User: What chemical problem does this site on the CsgH-like domain-containing protein from an unclassified Methylobacterium pose for a nanobody?

Target: MPTIDLPAAGPATCIVVESRSLDGARIAVRITTSEALSGRYSLQVRKSDAAGSAVMEQAGGFATGAGETRGFGQVLVSVAPAGELVLDARIAFNGTTVRCGHQRTDSL

Starting nanobody: EVQLVESGGGVVQPGGSLRLSCVASRITSLSVIMAWYRQTPGNQRDWLATIIGRSHTLYADSVKGRFTVSRDNAKNTVYLQMNSLRPEDTALYYCRDELNDYWGQGTLVTVSS

Co-folded model of the target and the binder:
């Protein structure tokens, strides 16, 4: 069960969401903030398969209202059901950097 | 797909309490970020409370101190304990899976004397 305990209360929390289906994976960052905030996010996805590895990267700005959860970034990856992805996502705001948690969701 | 079903709504007098439940099915585990919203006719849904992971909670000012969100991961269930209810709390209450953008059907809460 890829449930991740998050740090104690802070102004911003992020989760990289890995949504798997028969067609591959969709990767995005979800950011929730206790106050209206803006900052930057980064997302790196490393895919490994029989032919080797690849790295996909996205970065950009984010802005959220108080209590708001919003999605940022989107990487679509063709990956076999048993294929592994290594995900690293972070957000930065007001001089602080937070490493995102991770949750995988499989379509049924 | 994920299915969210709210329950526990009903009619209650001002000052009363209700506990709402949101059961998630067709998933192996409840999403890390779950939230409650409410809606009155003709208006947009209003955010009320969010729970992140086991115990990180956020509340709208209008319900802070009166409402408590919690979760039971073994039952794939999110709860909203509503205390000190007021007539303006009358609404259709929805839970939402904030990671996957899925909504329940809602449960009606009526606060009237």
């Amino acid at each position: 069960m890829p449930t991740i305990d998050l740090p104690a209360a802070g102004p911003a929390t992020c989760i990289v969401v890995e949504s798997r289906s028969l067609d591959g994976a969709r990767i995005a960052v979800r950011i929730t903030t206790s106050e209206a905030l803006s900052g930057r996010y980064s997302l790196q996805v490393r895919k490994s398969d029989a032919a080797g590895s690849a790295v996909m990267e996205q970065a950009g700005g984010f802005a959220t209202g108080a209590g708001e959860t919003r999605g940022f970034g989107q990487v679509l990856v063709s990956v076999a059901p048993a294929g592994e992805l290594v995900l690293d996502a972070r957000i930065a705001f007001n001089g602080t950097t937070v490493r995102c948690g991770h949750q995988r969701t499989d379509s049924l | 797909e994920v299915q969210l079903v709210e329950s526990g709504g009903g009619v209650v007098q001002p000052g009363g309490s209700l506990r709402l439940s949101c059961v998630a099915s067709r998933i192996t585990s409840l999403s890390v970020i779950m939230a409650w919203y409410r809606q009155t006719p003709g208006n947009q849904r209003d955010w009320l409370a969010t729970i992140i992971g086991r115990s990180h909670t956020l509340y709208a000012d209008s319900v802070k101190g009166r409402f408590t969100v919690s979760r039971d991961n073994a039952k794939n269930t999110v709860y909203l304990q509503m205390n000190s209810l007021r007539p303006e709390d009358t609404a259709l209450y929805y839970c939402r899976d904030e990671l996957n953008d899925y909504w329940g059907q809602g449960t009606l809460v009526t606060v009237s004397s």

Reply: The binder must cover scattered hydrophobic side chains while accommodating polar neighbours. The target's strands mix Ile15 and Val17 with threonines, Arg30 and Gln103, beside a loop carrying Ile4, Asp5 and Leu6. Numbering runs sequentially along each chain, with no antibody scheme. All structures and binding outcomes here are computed, not measured.

User: What happens with glycine in place of the binder's Ile33 and phenylalanine in place of Ile52?

Reply: Ile33 in CDR1 rests on target Ile15, and Ile52 in CDR2 on target Thr13 and Thr32. The mutant ranks far lower. It has no reliable placement; lost packing or added bulk could be responsible.

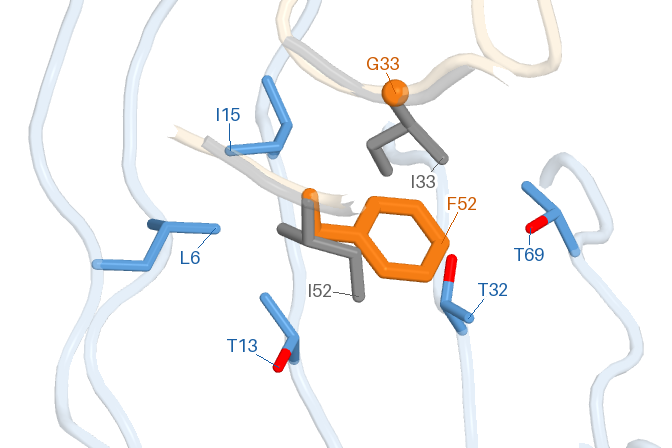
Glycine in place of Ile33 and phenylalanine in place of Ile52, overlaid on the earlier pose, with old side chains gray, new ones orange, and target Thr13, Ile15 and Thr32 blue. Dashes in these pictures mark polar contacts in a single prediction; the discussion ignores those that don't recur across predictions.

User: And tryptophan in place of Ser29, with histidine in place of Val32?

Reply: In CDR1, Ser29 grazes target Gln103, while Val32 meets target Leu6, Ile15 and Gln103, with a backbone hydrogen bond to the last. This is a far poorer predicted binder. Its pose is uncertain, though the rings may be too bulky here.

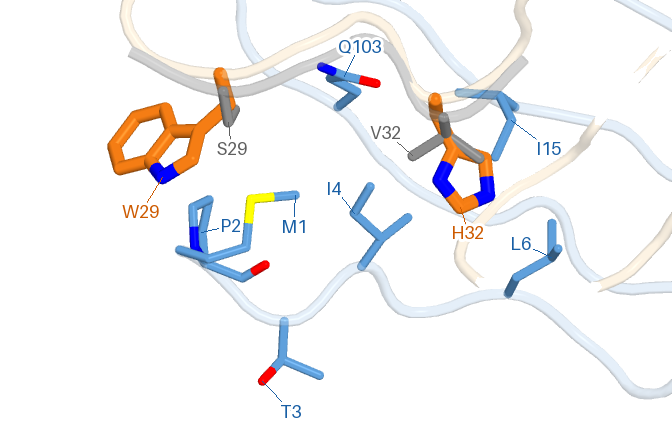
Tryptophan in place of Ser29 and histidine in place of Val32, with target Leu6, Ile15 and Gln103.

User: What about aspartate in place of Val32 and arginine in place of Glu98?

Reply: Val32 covers that largely hydrophobic patch. Glu98 in CDR3 touches target Thr69 and makes a backbone hydrogen bond with target Arg30. The pair is predicted to be very harmful. No dependable pose emerges, but burying a charge at binder position 32 is a plausible cost.

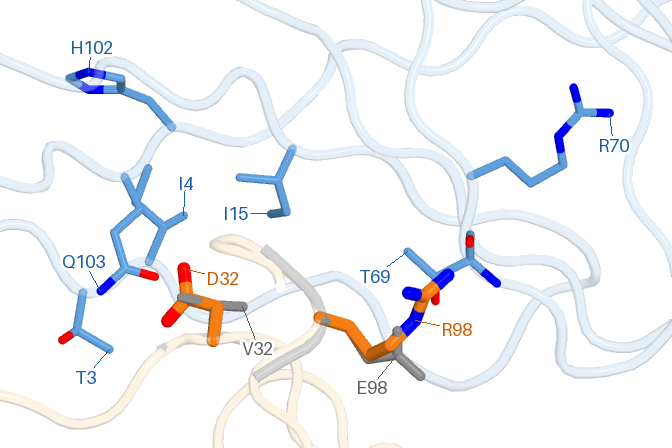
Aspartate in place of Val32 and arginine in place of Glu98, overlaid on the earlier pose, with target Ile15, Thr69 and Gln103.

User: Valine in place of Thr50, and methionine in place of Arg54?

Reply: In CDR2, Thr50 brushes target Thr32 and Gly67, and Arg54 has no consistent partner. The mutant ranks much lower. It cannot be placed reliably, and those sparse contacts do not explain why.

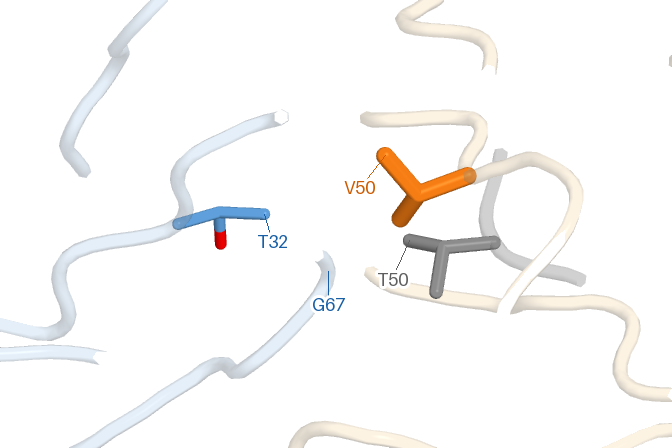
Valine in place of Thr50, with target Thr32 and Gly67.

User: How about leucine in place of Arg54 and phenylalanine in place of Leu99?

Reply: Arg54 is unengaged, whereas Leu99 in CDR3 lies against target Ile15, Val17, Arg30 and Gln103. Predicted binding is far poorer. With the pose unresolved, neither swap can be singled out.

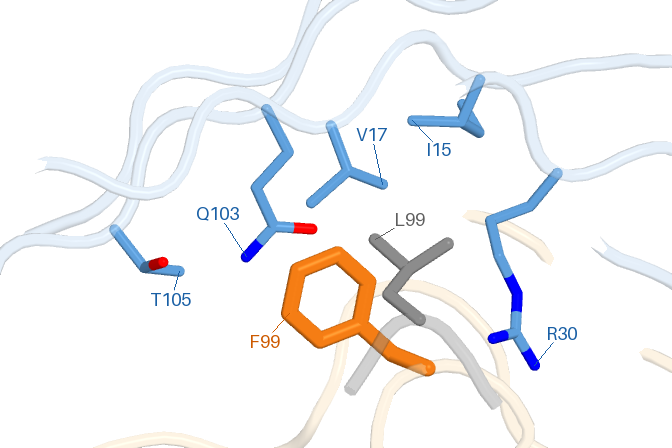
Phenylalanine in place of Leu99, with target Ile15, Val17, Arg30 and Gln103.

User: What of valine in place of Ile52 and aspartate in place of Glu98?

Reply: Ile52 contacts target Thr13 and Thr32, and Glu98 target Arg30 and Thr69. This mutant ranks higher and becomes the working design.

The pose shifts. Val52 adds target Ile15, Asp98 hydrogen-bonds to target Thr69, framework Trp47 gains target Ser34 and Ala66, and binder His56 reaches target Thr13. Binder Leu30 and Val32 lose their backbone bonds to target Gln103, and Leu99 leaves target Ile15. The two shorter side chains may let the binder settle differently.

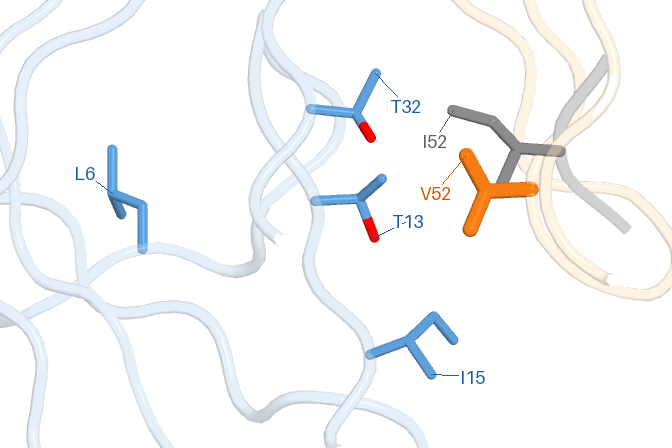
Valine in place of Ile52, with target Thr13, Ile15 and Thr32.

User: And alanine in place of Thr50, with phenylalanine in place of Leu58?

Reply: Thr50 now rests on target Thr32, and Leu58, also in CDR2, fits against target Pro11, Thr32, Thr33 and Ser34. Together the swaps are predicted to be very harmful. No trustworthy pose results; perhaps the ring crowds leucine's niche, or alanine leaves a gap.

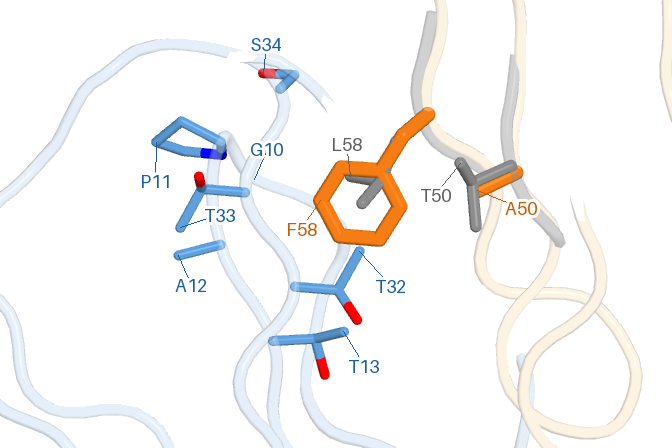
Alanine in place of Thr50 and phenylalanine in place of Leu58, with target Pro11, Thr32 and Ser34.

User: Threonine in place of Asp98, and phenylalanine in place of Leu99?

Reply: Asp98 bonds to target Thr69, and Leu99 now touches only target Arg30. The result is a better predicted binder, and both swaps carry forward.

Thr98 only skims target Arg30 and Thr69, but Phe99 spreads across target Val17, Arg30, Gln103 and Thr105, with a backbone hydrogen bond to Arg30. The broad ring probably covers these side chains' nonpolar portions well. Context matters, though, since it also appeared in the low-ranking mutant with Leu54.

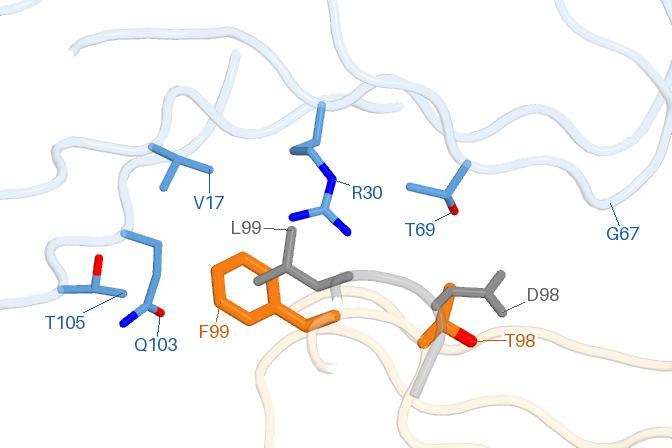
Threonine in place of Asp98 and phenylalanine in place of Leu99, with target Val17, Arg30, Thr69 and Gln103.

User: What about aspartate in place of Thr57 and arginine in place of Leu58?

Reply: Thr57 has no stable contact, while Leu58 occupies its niche by target Pro11. The mutant falls far below the working design. In a different pose, Asp57 forms a salt bridge with target Arg30, and Arg58 hydrogen-bonds to target Thr32 and Thr69 but sits near Arg30's positive charge. Repulsion and lost leucine packing may outweigh the new bonds.

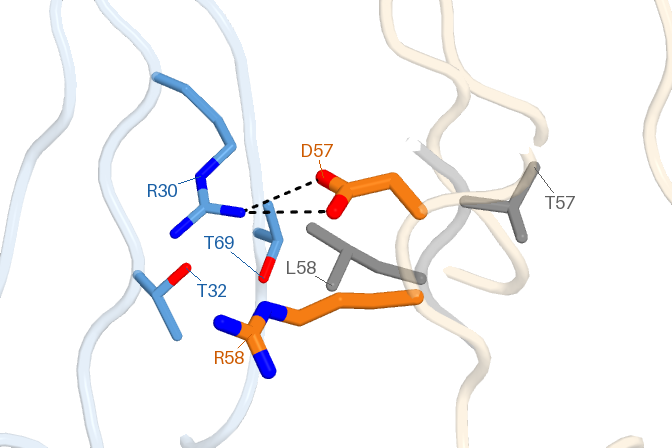
Aspartate in place of Thr57 and arginine in place of Leu58, with target Arg30, Thr32 and Thr69 and the old binder overlaid on the new pose.

User: And valine in place of Thr50, with isoleucine in place of Thr57?

Reply: Thr50 touches target Thr32, and Thr57 has no regular partner. This ranks far lower. The contacts stay the same and offer no explanation.

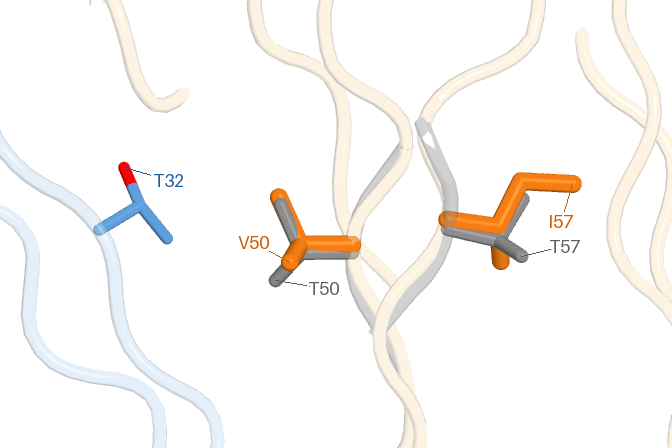
Valine in place of Thr50 and isoleucine in place of Thr57, with target Thr32.

User: Asparagine in place of Val52, and aspartate in place of Phe99?

Reply: Val52 lies on target Thr13 and Thr32, and Phe99 covers the patch around target Val17. The mutant is a much poorer predicted binder. The pose shifts: Asn52 meets target Ile15, binder Ile33 leaves it, and Asp99 forms a salt bridge with target Arg30. That charge pair apparently cannot replace the nonpolar packing.

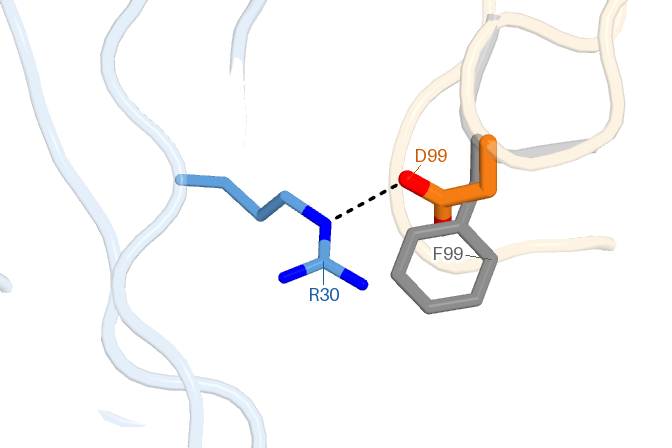
Aspartate in place of Phe99, with target Arg30 and the old binder overlaid on the new pose.

User: How about isoleucine in place of Val52 and asparagine in place of Arg54?

Reply: Val52 touches the same two threonines, and Arg54 still lacks a steady partner. This one ranks lower. Ile52 keeps only target Thr13, and Asn54 grazes target Thr3. Binder Thr98 gains packing against target Thr69, but His56 loses a hydrogen bond to target Thr13 and Phe99 its packing against target Arg30, which may explain the decline.

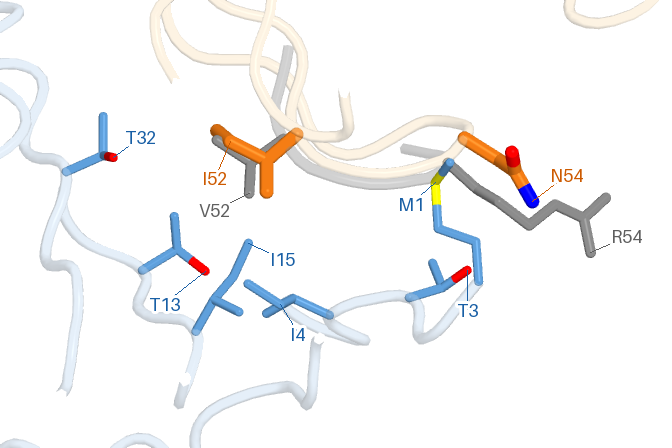
Isoleucine in place of Val52 and asparagine in place of Arg54, with target Thr3, Thr13 and Thr32.

User: What of phenylalanine in place of Ser55 and aspartate in place of Thr98?

Reply: Ser55 in CDR2 makes no lasting contact, and Thr98 lightly touches target Arg30 and Thr69. The combination is predicted to be very harmful. Phe55 just reaches target Asp5, and Asp98 regains its bond to target Thr69. An exposed ring might be costly, but the contacts leave the cause unclear.

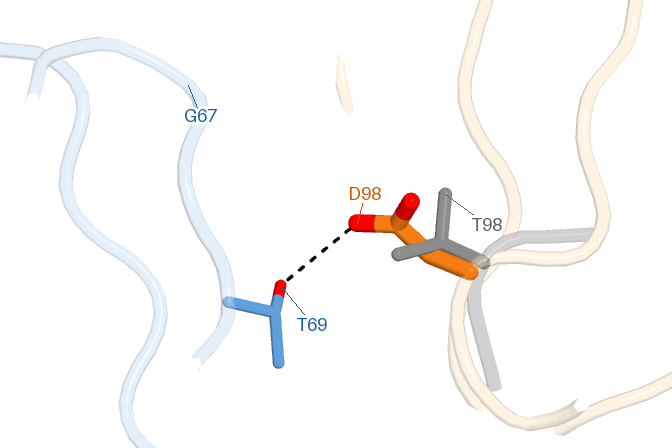
Aspartate in place of Thr98, with target Gly67 and Thr69.

User: And isoleucine in place of Val52, with tyrosine in place of His56?

Reply: Val52 contacts target Thr13 and Thr32. His56 in CDR2 leans on target Asp5 and Thr13, hydrogen-bonding to the latter. The mutant is a better predicted binder and becomes the working design.

Ile52 touches target Leu6 and Thr32. Tyr56 lies along target Leu6, Ala8, Ala9 and Thr13 and hydrogen-bonds to the backbone of target Gly10 and Ala12. Binder Val32 gains target Ile4, while Arg54 pairs backbone to backbone with Ile4 and forms a salt bridge with target Asp5. Tyrosine's ring and hydroxyl plausibly suit a loop whose small residues leave the backbone accessible, although neither swap is tested alone.

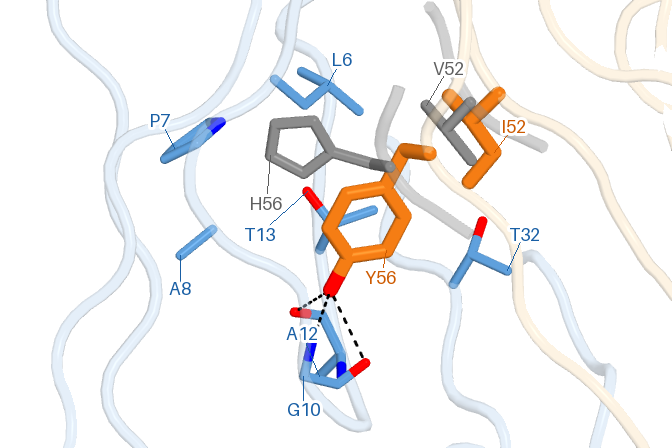
Isoleucine in place of Val52 and tyrosine in place of His56, with target Leu6, Gly10, Ala12 and Thr32.

User: Phenylalanine in place of Leu30, and glycine in place of Ser31?

Reply: Neither CDR1 residue now touches the target consistently. The mutant ranks much lower. Phe30 finds target Met1, while binder Thr98 loses its packing against target Thr69. Glycine may loosen CDR1, but these contacts hardly explain so large a drop.

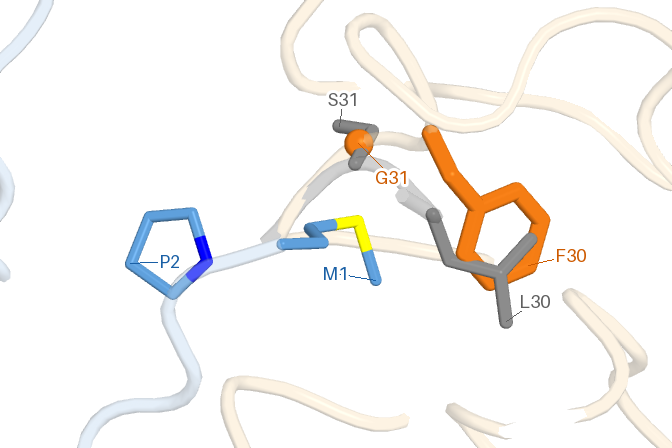
Phenylalanine in place of Leu30 and glycine in place of Ser31, with target Met1 and Pro2.

User: What about tyrosine in place of Ile52 and threonine in place of Leu58?

Reply: Ile52 meets target Leu6 and Thr32, and Leu58 target Pro11 and Thr32 through Ser34. Predicted binding is far poorer. The pose is unresolved; tyrosine may crowd one spot while threonine underfills the other.

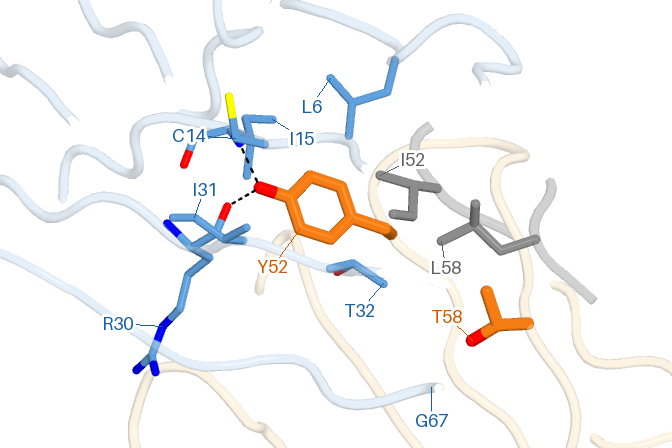
Tyrosine in place of Ile52 and threonine in place of Leu58, with target Leu6, Ile15 and Thr32.

User: And methionine in place of Val32, with threonine in place of Ile52?

Reply: Val32 rests against target Ile4 and Gln103, and Ile52 against target Leu6 and Thr32. These swaps are predicted to be very harmful. No convincing placement emerges, possibly because methionine is too long or threonine too polar.

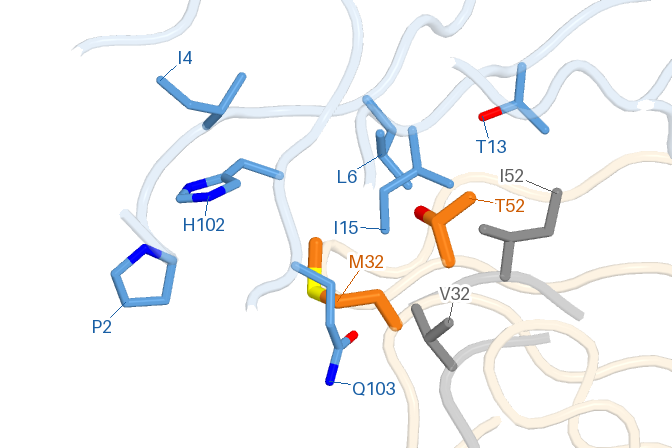
Methionine in place of Val32 and threonine in place of Ile52, with target Ile4, Leu6 and Gln103.

User: Which design ranks highest overall?

Reply: The one with tyrosine in place of His56, threonine in place of Glu98 and phenylalanine in place of Leu99, with position 52 back to isoleucine. It is a far better predicted binder than the starting nanobody, and its interface is confidently modelled.

Sequence: EVQLVESGGGVVQPGGSLRLSCVASRITSLSVIMAWYRQTPGNQRDWLATIIGRSYTLYADSVKGRFTVSRDNAKNTVYLQMNSLRPEDTALYYCRDTFNDYWGQGTLVTVSS

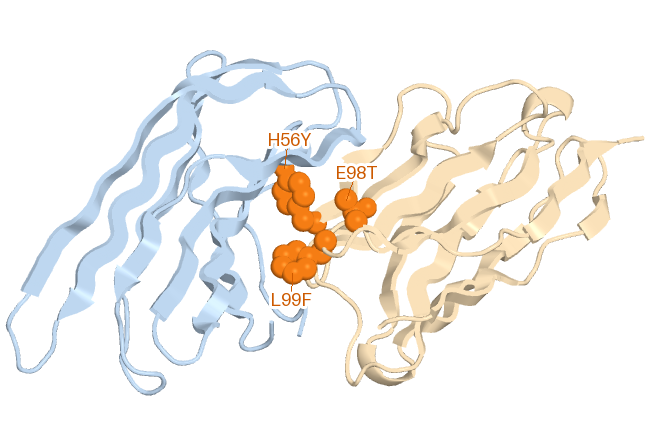
The whole final complex, with the target pale blue, the binder pale orange and side chains that differ from the start as orange spheres.

User: What does this target want from a binder?

Reply: The predictions favor two aromatic anchors: tyrosine at binder position 56, packing and hydrogen-bonding along the target's N-terminal loop, and phenylalanine at 99, covering the strands around target Val17 and Arg30. They also favor branched hydrophobic residues at the binder's Val32, Ile33 and Leu58, with isoleucine or valine at 52. Binder Trp47 and Thr98 add packing, and Arg54 complements target Asp5.

They disfavor charge at binder positions 32, 58 and 99, rings at 32, 52 and 58, and polar residues at 52. Every mutant replacing Thr50 or Arg54 also ranks lower, so sparse contacts do not guarantee a freely changeable position. Because the swaps come in pairs, these preferences remain inferences.